Biochemist: What are we starting from?

The target, bacterial phosphopantetheine adenylyltransferase: MVIAIYPGRFDPVTNGHLDITRRAAALFERLVVAVYDLPPQSCLFSTEERVSLFRQAVAEMPNVEVEAFQGLTVEFARLKGAQVLVRGIRAVTDFEAEFSMALMNKKMAPELESVFLMTSLEHLFVSGQRIREVASLGYDVSALVPPHVAEALRRKFGRP

The starting minibinder, 91 residues long: GSKVRVRAVPNGQLVFGPLKDPDMIQMLLPAPDGRNIVVRIKDPELAKRLLELFRRLAKDKGLSAQEIAERLAKAAEDEDDVEIYVADDDQ

In silico complex, binder last:
């Protein structure tokens, strides 16, 4: 039985994040989407909101659960009995930083394997940061996020 | 160095198979034909170059995962710390 962790900020979850989630869910018996519990002022959505938005998006995926966590990712992975840490690849991925982090995590938790999943090309250049920026300017992001997430963004910025 | 050879293996077995070098990182690249190309690699600069090549090749919907993997392997043929596989072929 293989359990994977997909950690991230997910502020908010995007179609790119969900593509990675679907790919990971197809590879592993269980997937825990692990939402960083970050200070409220550093995120557009609260930790509770980010977890809720992701849970709604994966409601039809029975082997996927969504959970907030604090502290070291490797400690959370150990707590969940996970063997795999999933990372996403985007066009601007800093591979030197990602490989360094993966090696550090391997040193701290040798049982934990880092697996990098590339999303489809149509999602490759879209980030949560870019979506927050575009939505704050009033642009329609409904092609880039699930409908309930697009609605949440409109409410956050007071847009129709 | 040694030549990189493309092998086809079951998707789940490939992702969990023991790594030849514990410092290797696994990347799964979605080919246009729906199969995953798995790259196990140690060098982040080579990973960046192979990803950039993959992006160009994957725009050609006529290329199979095997054809793309073989071109990635050719681009990495002088490197020792790279393994490239096509997942969900035959076993």
């Amino acid at each position: 039985m293989v359990i994977a962790i997909y950690p991230g900020r997910f502020d908010p979850v995007t179609n790119g994040h969900l593509d990675i989630t679907r790919r990971a869910a197809a590879l592993f018996e269980r997937l825990v989407v692990a939402v960083y519990d970050l200070p409220p002022q550093s995120c557009l959505f609260s930790t509770e909101e980010r977890v809720s938005l992701f849970r709604q998006a994966v409601a039809e995926m029975p082997n996927v659960e969504v959970e907030a966590f604090q502290g070291l990712t490797v400690e959370f992975a150990r707590l969940k009995g996970a063997q795999v840490l999933v990372r996403g690849i985007r066009a601007v991925t800093d591979f030197e930083a990602e490989f360094s982090m993966a090696l550090m995590n391997k040193k701290m938790a040798p049982e934990l394997e880092s697996v990098f999943l590339m999303t489809s090309l149509e999602h490759l250049f879209v980030s949560g940061q870019r979506i927050r920026e575009v939505a704050s300017l009033g642009y329609d992001v409904s092609a880039l996020v699930p409908p309930h997430v697009a609605e949440a963004l409109r409410r956050k910025f007071g847009r129709p | 160095g040694s030549k990189v050879r493309v092998r086809a293996v079951p998707n789940g077995q490939l992702v969990f198979g023991p790594l030849k070098d514990p410092d290797m990182i696994q990347m799964l690249l979605p080919a246009p034909d729906g199969r995953n190309i798995v790259v196990r690699i140690k060098d982040p600069e080579l990973a960046k170059r192979l990803l950039e090549l993959f992006r160009r090749l994957a725009k050609d919907k006529g290329l199979s995962a095997q054809e793309i993997a073989e071109r990635l392997a050719k681009a990495a043929e002088d490197e020792d710390d790279v393994e490239i596989y096509v997942a969900d072929d035959d076993q």

Structural biologist: All the structures and outcomes here are computed, and none is measured. The binder's second strand pairs with a target strand, Q26 and L28 making backbone hydrogen bonds to target F116 and M118. Binder I25, M27, A47 and L51 cover a hydrophobic patch around target I89, F95 and F99, while a loop sets F16 against target V2, F28 and V84. This design is our first template, the one a variant must beat.

Biochemist: What does M27G/K48R do?

Structural biologist: Predicted affinity falls sharply, and the binder can't be placed reliably. In the template, M27 nestles among target I89, F95 and F116, and K48 lies against F95. Glycine probably leaves a cavity and loosens the strand, though arginine may share the blame.

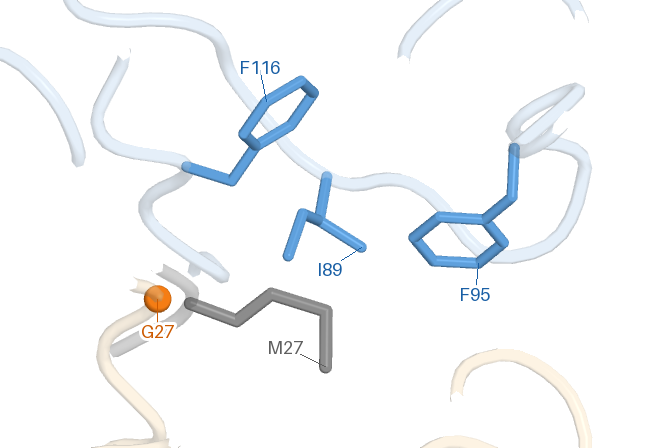
M27G, laid onto the template's pose beside target I89, F95 and F116, with the old side chain gray, the new orange and target residues blue. Throughout, dashed lines are the polar contacts of just the one model drawn; the text counts only contacts that most of the models share.

Biochemist: And F16V/P22Q/P44W/L51Y?

Structural biologist: That is predicted to impair binding. V16 loses the phenylalanine's contacts, and Y51 trades target I89 for V92. Q22 and W44 keep their predecessors' partners. Binder P30 and F54 also leave target M118, although M27 reaches it. The bulky tyrosine may disturb the fit, but no swap is tested alone.

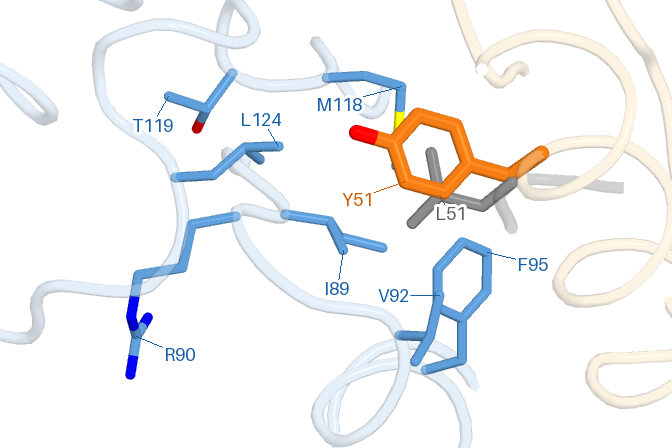
L51Y with target I89, V92, F95, M118 and their neighbors.

Biochemist: How about N11K/D43N?

Structural biologist: Predicted affinity is essentially unchanged, so the template stays. Both positions only graze the target before and after, 11 near L27 and 43 near F99. Binder L19 and M24 gain hydrogen bonds and I41 loses target F99, with no evident net benefit.

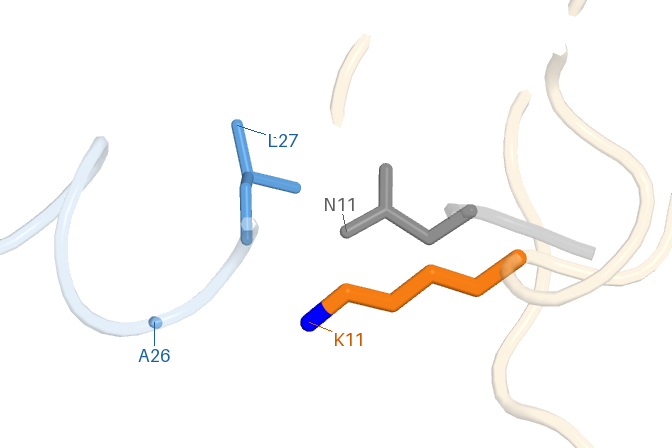
N11K near target A26 and L27.

Biochemist: What comes of F16G/N36K/L51M/R55K?

Structural biologist: It is expected to hurt badly, and no dependable pose emerges. Glycine removes the ring that meets target F28, while K36 puts a positive charge near target R23. The milder swaps alter residues touching target F95 and L124. Any of them could contribute.

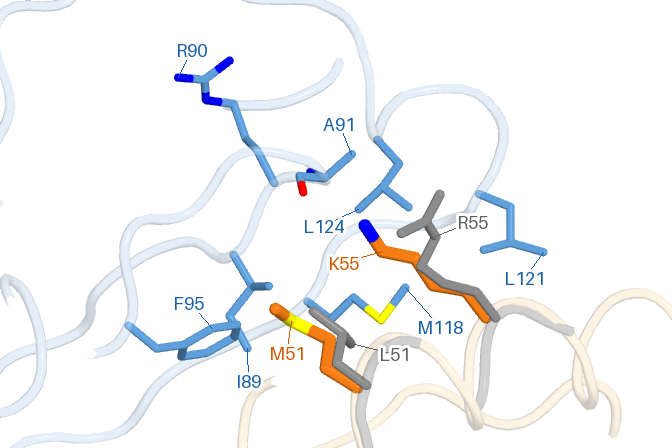
L51M/R55K, laid onto the template's pose near target I89, F95, M118 and L124.

Biochemist: What about F16Y/P22I?

Structural biologist: Predicted affinity is much lower, with the pose uncertain. Tyrosine would bring a hydroxyl toward the greasy target residues V2, F28 and V84. P22 merely brushes target K106, but its rigid ring may shape the binder's loop. We can't separate those effects.

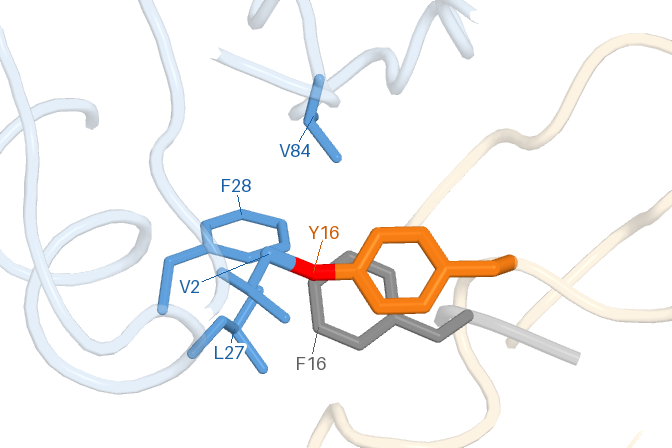
F16Y beside target V2, L27, F28 and V84.

Biochemist: And V15F/R55I?

Structural biologist: This pair is predicted to improve binding and becomes the template. V15 has no lasting contact, whereas F15 reaches target F28 and V115. I55 keeps the arginine's contact with target L124 and adds M118. Both put hydrophobic side chains on hydrophobic surface, so either may account for the gain.

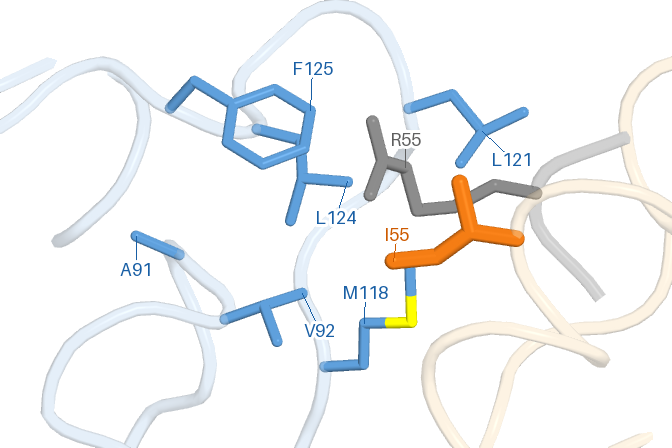
R55I with target M118, L121, L124 and nearby residues.

Biochemist: Where does P22E/K42M/L51V/I55N leave us?

Structural biologist: Predicted affinity falls steeply, and the binder's position is unresolved. In this template, P22 hydrogen-bonds through the backbone with target K106, L51 touches target I89, V92 and F95, and K42 is peripheral. Shortening residue 51 while placing polar asparagine against target M118 and L124 plausibly weakens the helix's seating.

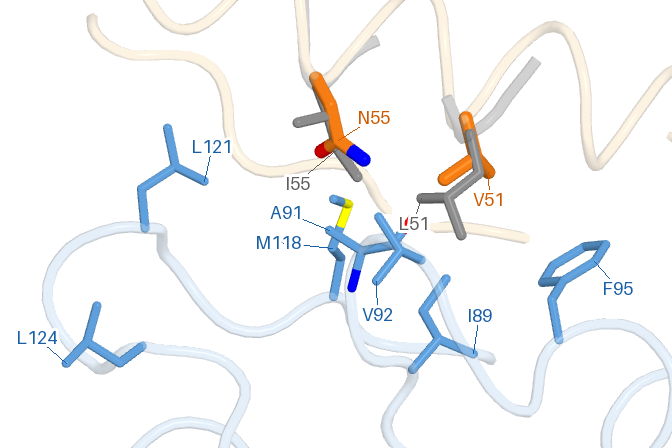
L51V/I55N near target I89, V92, F95, M118 and L124.

Biochemist: What happens with L29M/P44R?

Structural biologist: That is expected to hurt. M29 still meets target M118. R44 keeps target F99 and hydrogen-bonds to S100, but gives up the proline's contacts with E96 and L103. Farther off, binder F15 loses target V115 and F16 loses V2. The new bond apparently doesn't repay the lost packing.

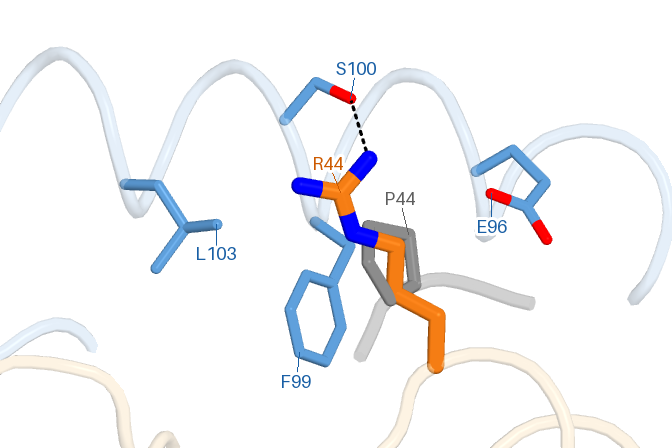
P44R with target E96, F99, S100 and L103.

Biochemist: And I25Y/D43F?

Structural biologist: Predicted affinity holds about level, and neither swap is kept. Y25 retains target F99, A102 and F116, loses L103, and hydrogen-bonds to the F99 backbone. F43 only skims target F99, like the aspartate. Binder F16 takes over target F28 and V115 from F15, so contacts seem mostly to be exchanged.

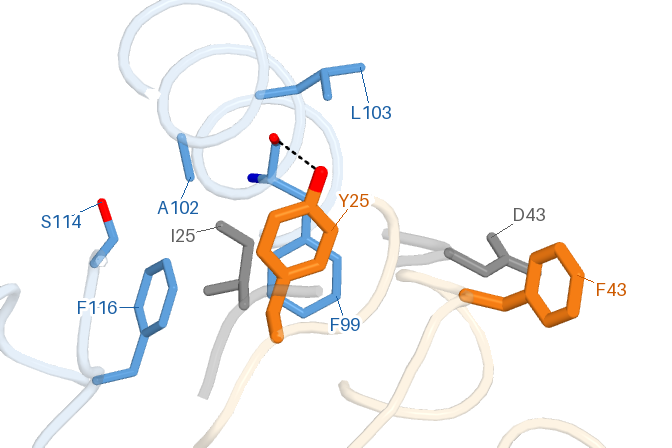
I25Y/D43F beside target F99, A102, L103, S114 and F116.

Biochemist: How does M27E/I41M/E45W/L51A fare?

Structural biologist: It is predicted to impair binding severely, leaving no trustworthy pose. Glutamate would bury a charge against target F95 and F116, and alanine offers little of leucine's reach toward I89 and V92. Those are likely costs, though I41, on target F99, and E45, near target E96, change too.

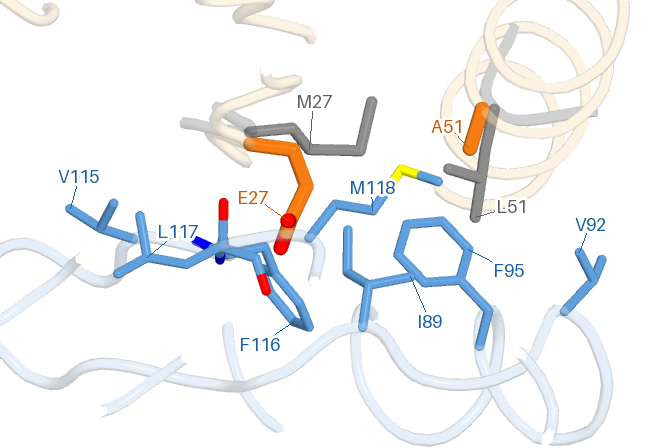
M27E/L51A, laid onto the template's pose near target I89, V92, F95 and F116.

Biochemist: What about K48V/L51K?

Structural biologist: Predicted affinity hardly moves, so the template stands. V48 keeps target F95 and E96 but loses V92. K51 keeps target I89 and F95 and exchanges V92 for M118. Lysine's long carbon chain may stand in for leucine, provided its charged tip can reach water.

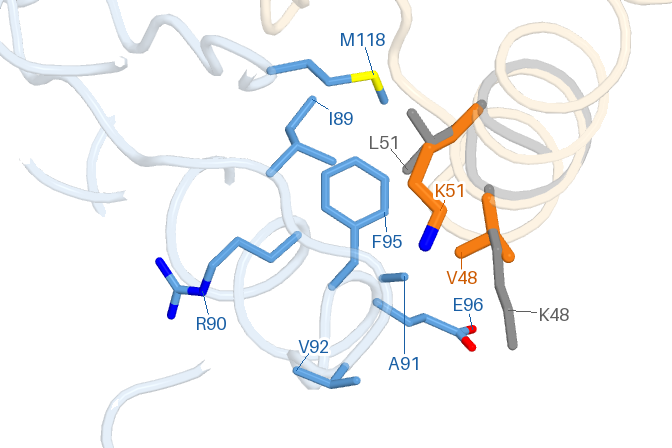
K48V/L51K with target I89, V92, F95, E96, M118 and adjacent residues.

Biochemist: And N11H/F16Q/D23N/E45H?

Structural biologist: Predicted affinity rises, and this becomes the template. H11 rests on target L27, which asparagine only grazes. H45 touches and hydrogen-bonds to target E96, replacing a glutamate that could repel it. N23 remains marginal, near target L103 and K106. Q16 gives up target V2, perhaps affordably now that binder F15 covers target F28. The histidines look helpful, but neither is isolated.

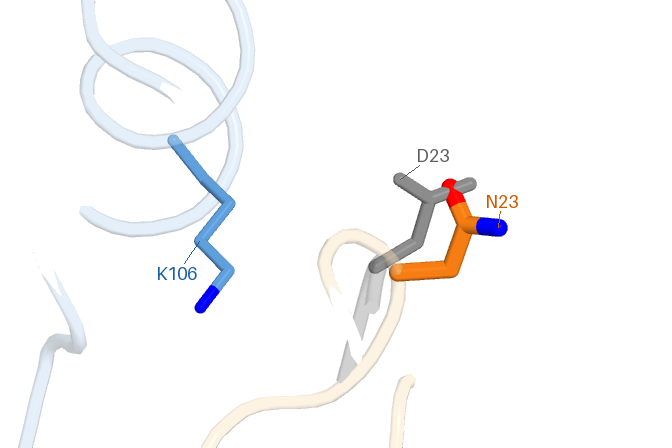
D23N near target K106.

Biochemist: What does A47L/F54L give?

Structural biologist: Predicted affinity is lower. A47 fits against target F95 and F99, yet the larger leucine touches only F99. L54 still meets target M118. Binder K48 loses target V92 and E96, and I25 loses A102, suggesting that extra bulk at 47 nudges the helix away, though the smaller residue 54 may also matter.

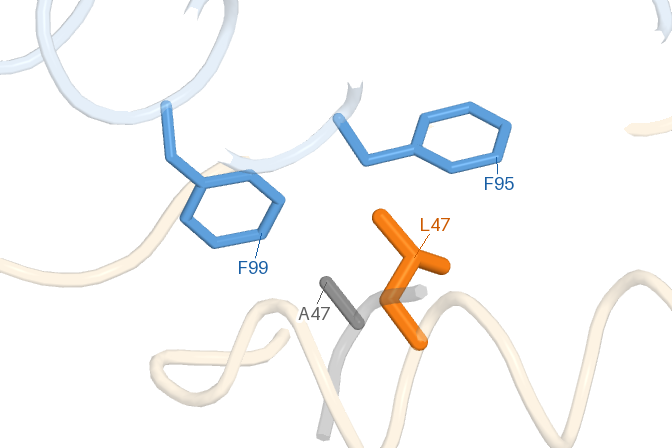
A47L beside target F95 and F99.

Biochemist: How about F15P/H45E/K59E/K61P?

Structural biologist: The set is predicted to impair binding. P15 loses the ring's contacts with target L27, F28 and V115, and E45 replaces the hydrogen bond to target E96 with a clash of like charges. Positions 59 and 61 have little or no contact either way. New contacts with target S114 apparently don't compensate.

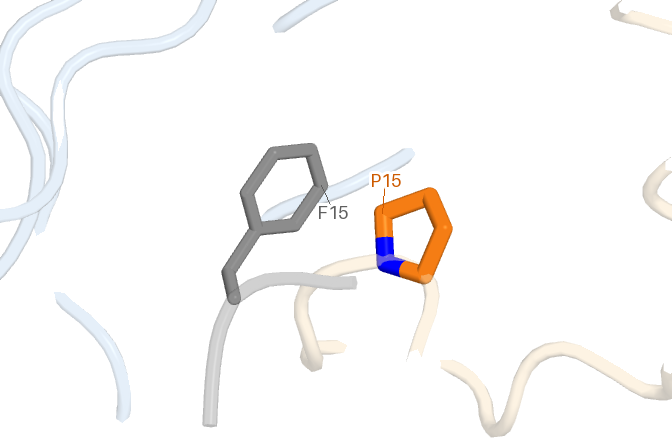
F15P, with the old binder laid onto the new pose and no target residue close enough to draw.

Biochemist: And H11N/F15V/H45E/I55R?

Structural biologist: Predicted affinity falls a long way. All four return to their starting identities. N11 still touches target L27, but V15 keeps only F28, E45 again faces the negative E96, and R55 holds M118 while losing L121 and L124. With glutamine at 16, the loop has neither phenylalanine, which may deepen the loss.

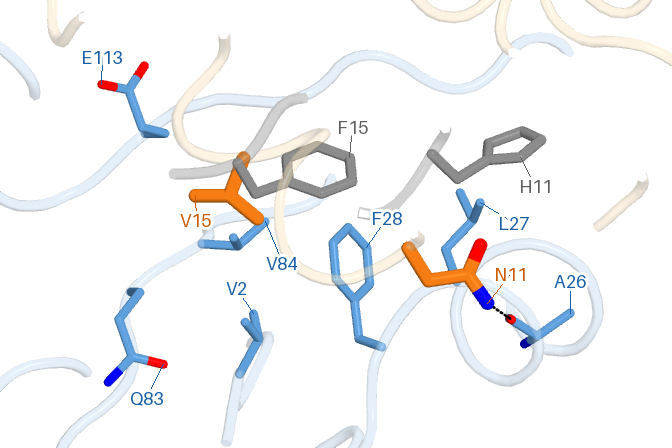
F15V/H11N near target L27, F28, V84 and surrounding residues.

Biochemist: What comes of M24L/N36D?

Structural biologist: It is expected to help, and both swaps join the template. N36 has no persistent contact, whereas D36 forms a salt bridge with target R23. Residue 24 only brushes the target either way, and binder Q26 gains contact with target V115. The charge pair is the likelier explanation, although leucine could contribute.

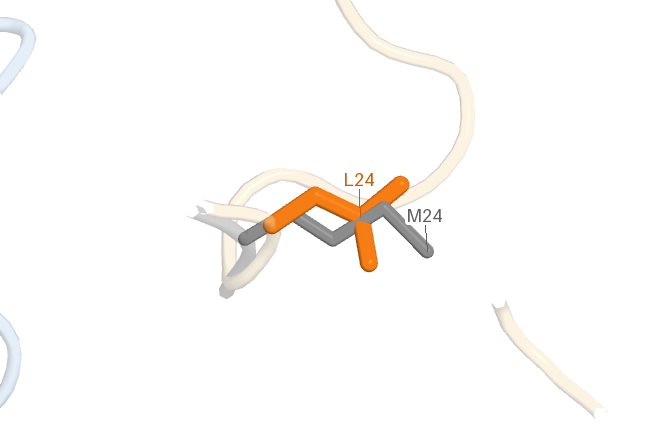
M24L, with no target residue close enough to draw.

Biochemist: Which design comes out best overall?

Structural biologist: That last variant, carrying N11H/V15F/F16Q/D23N/M24L/N36D/E45H/R55I. Its predicted affinity is much higher than the starting design's, and its interface is modelled with confidence.

The final sequence: GSKVRVRAVPHGQLFQGPLKDPNLIQMLLPAPDGRDIVVRIKDPHLAKRLLELFIRLAKDKGLSAQEIAERLAKAAEDEDDVEIYVADDDQ

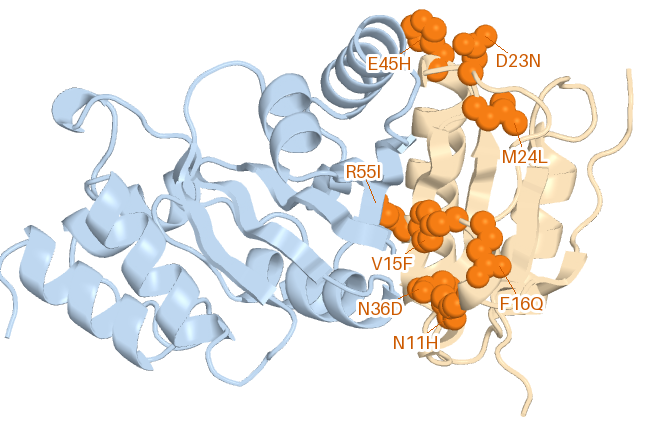
The whole final complex, with the target pale blue, the binder pale orange and side chains that differ from the start as orange spheres.

Biochemist: So what does this target want from a binder?

Structural biologist: The predictions favor a strand whose residues 26 and 28 pair with the backbone of target F116 and M118, flanked by hydrophobic side chains. Binder I25 and M27 cover target F95, F99 and F116, with tyrosine apparently tolerated at 25. Along the helix, they favor proline at 44, a small residue at 47, a leucine-like carbon chain at 51, and F54 and I55 against target M118. The loop seems to want a phenylalanine on target F28, supplied here by position 15, with H11 beside target L27.

At the rim, they favor complementing the target's charges, with aspartate at 36 for R23 and histidine at 45 for E96. They argue against glycine or charge at 27, bulk at 47, short side chains at 51, an acid at 45, and replacing P22. Since these swaps all come in combinations, the preference at any single position remains an inference.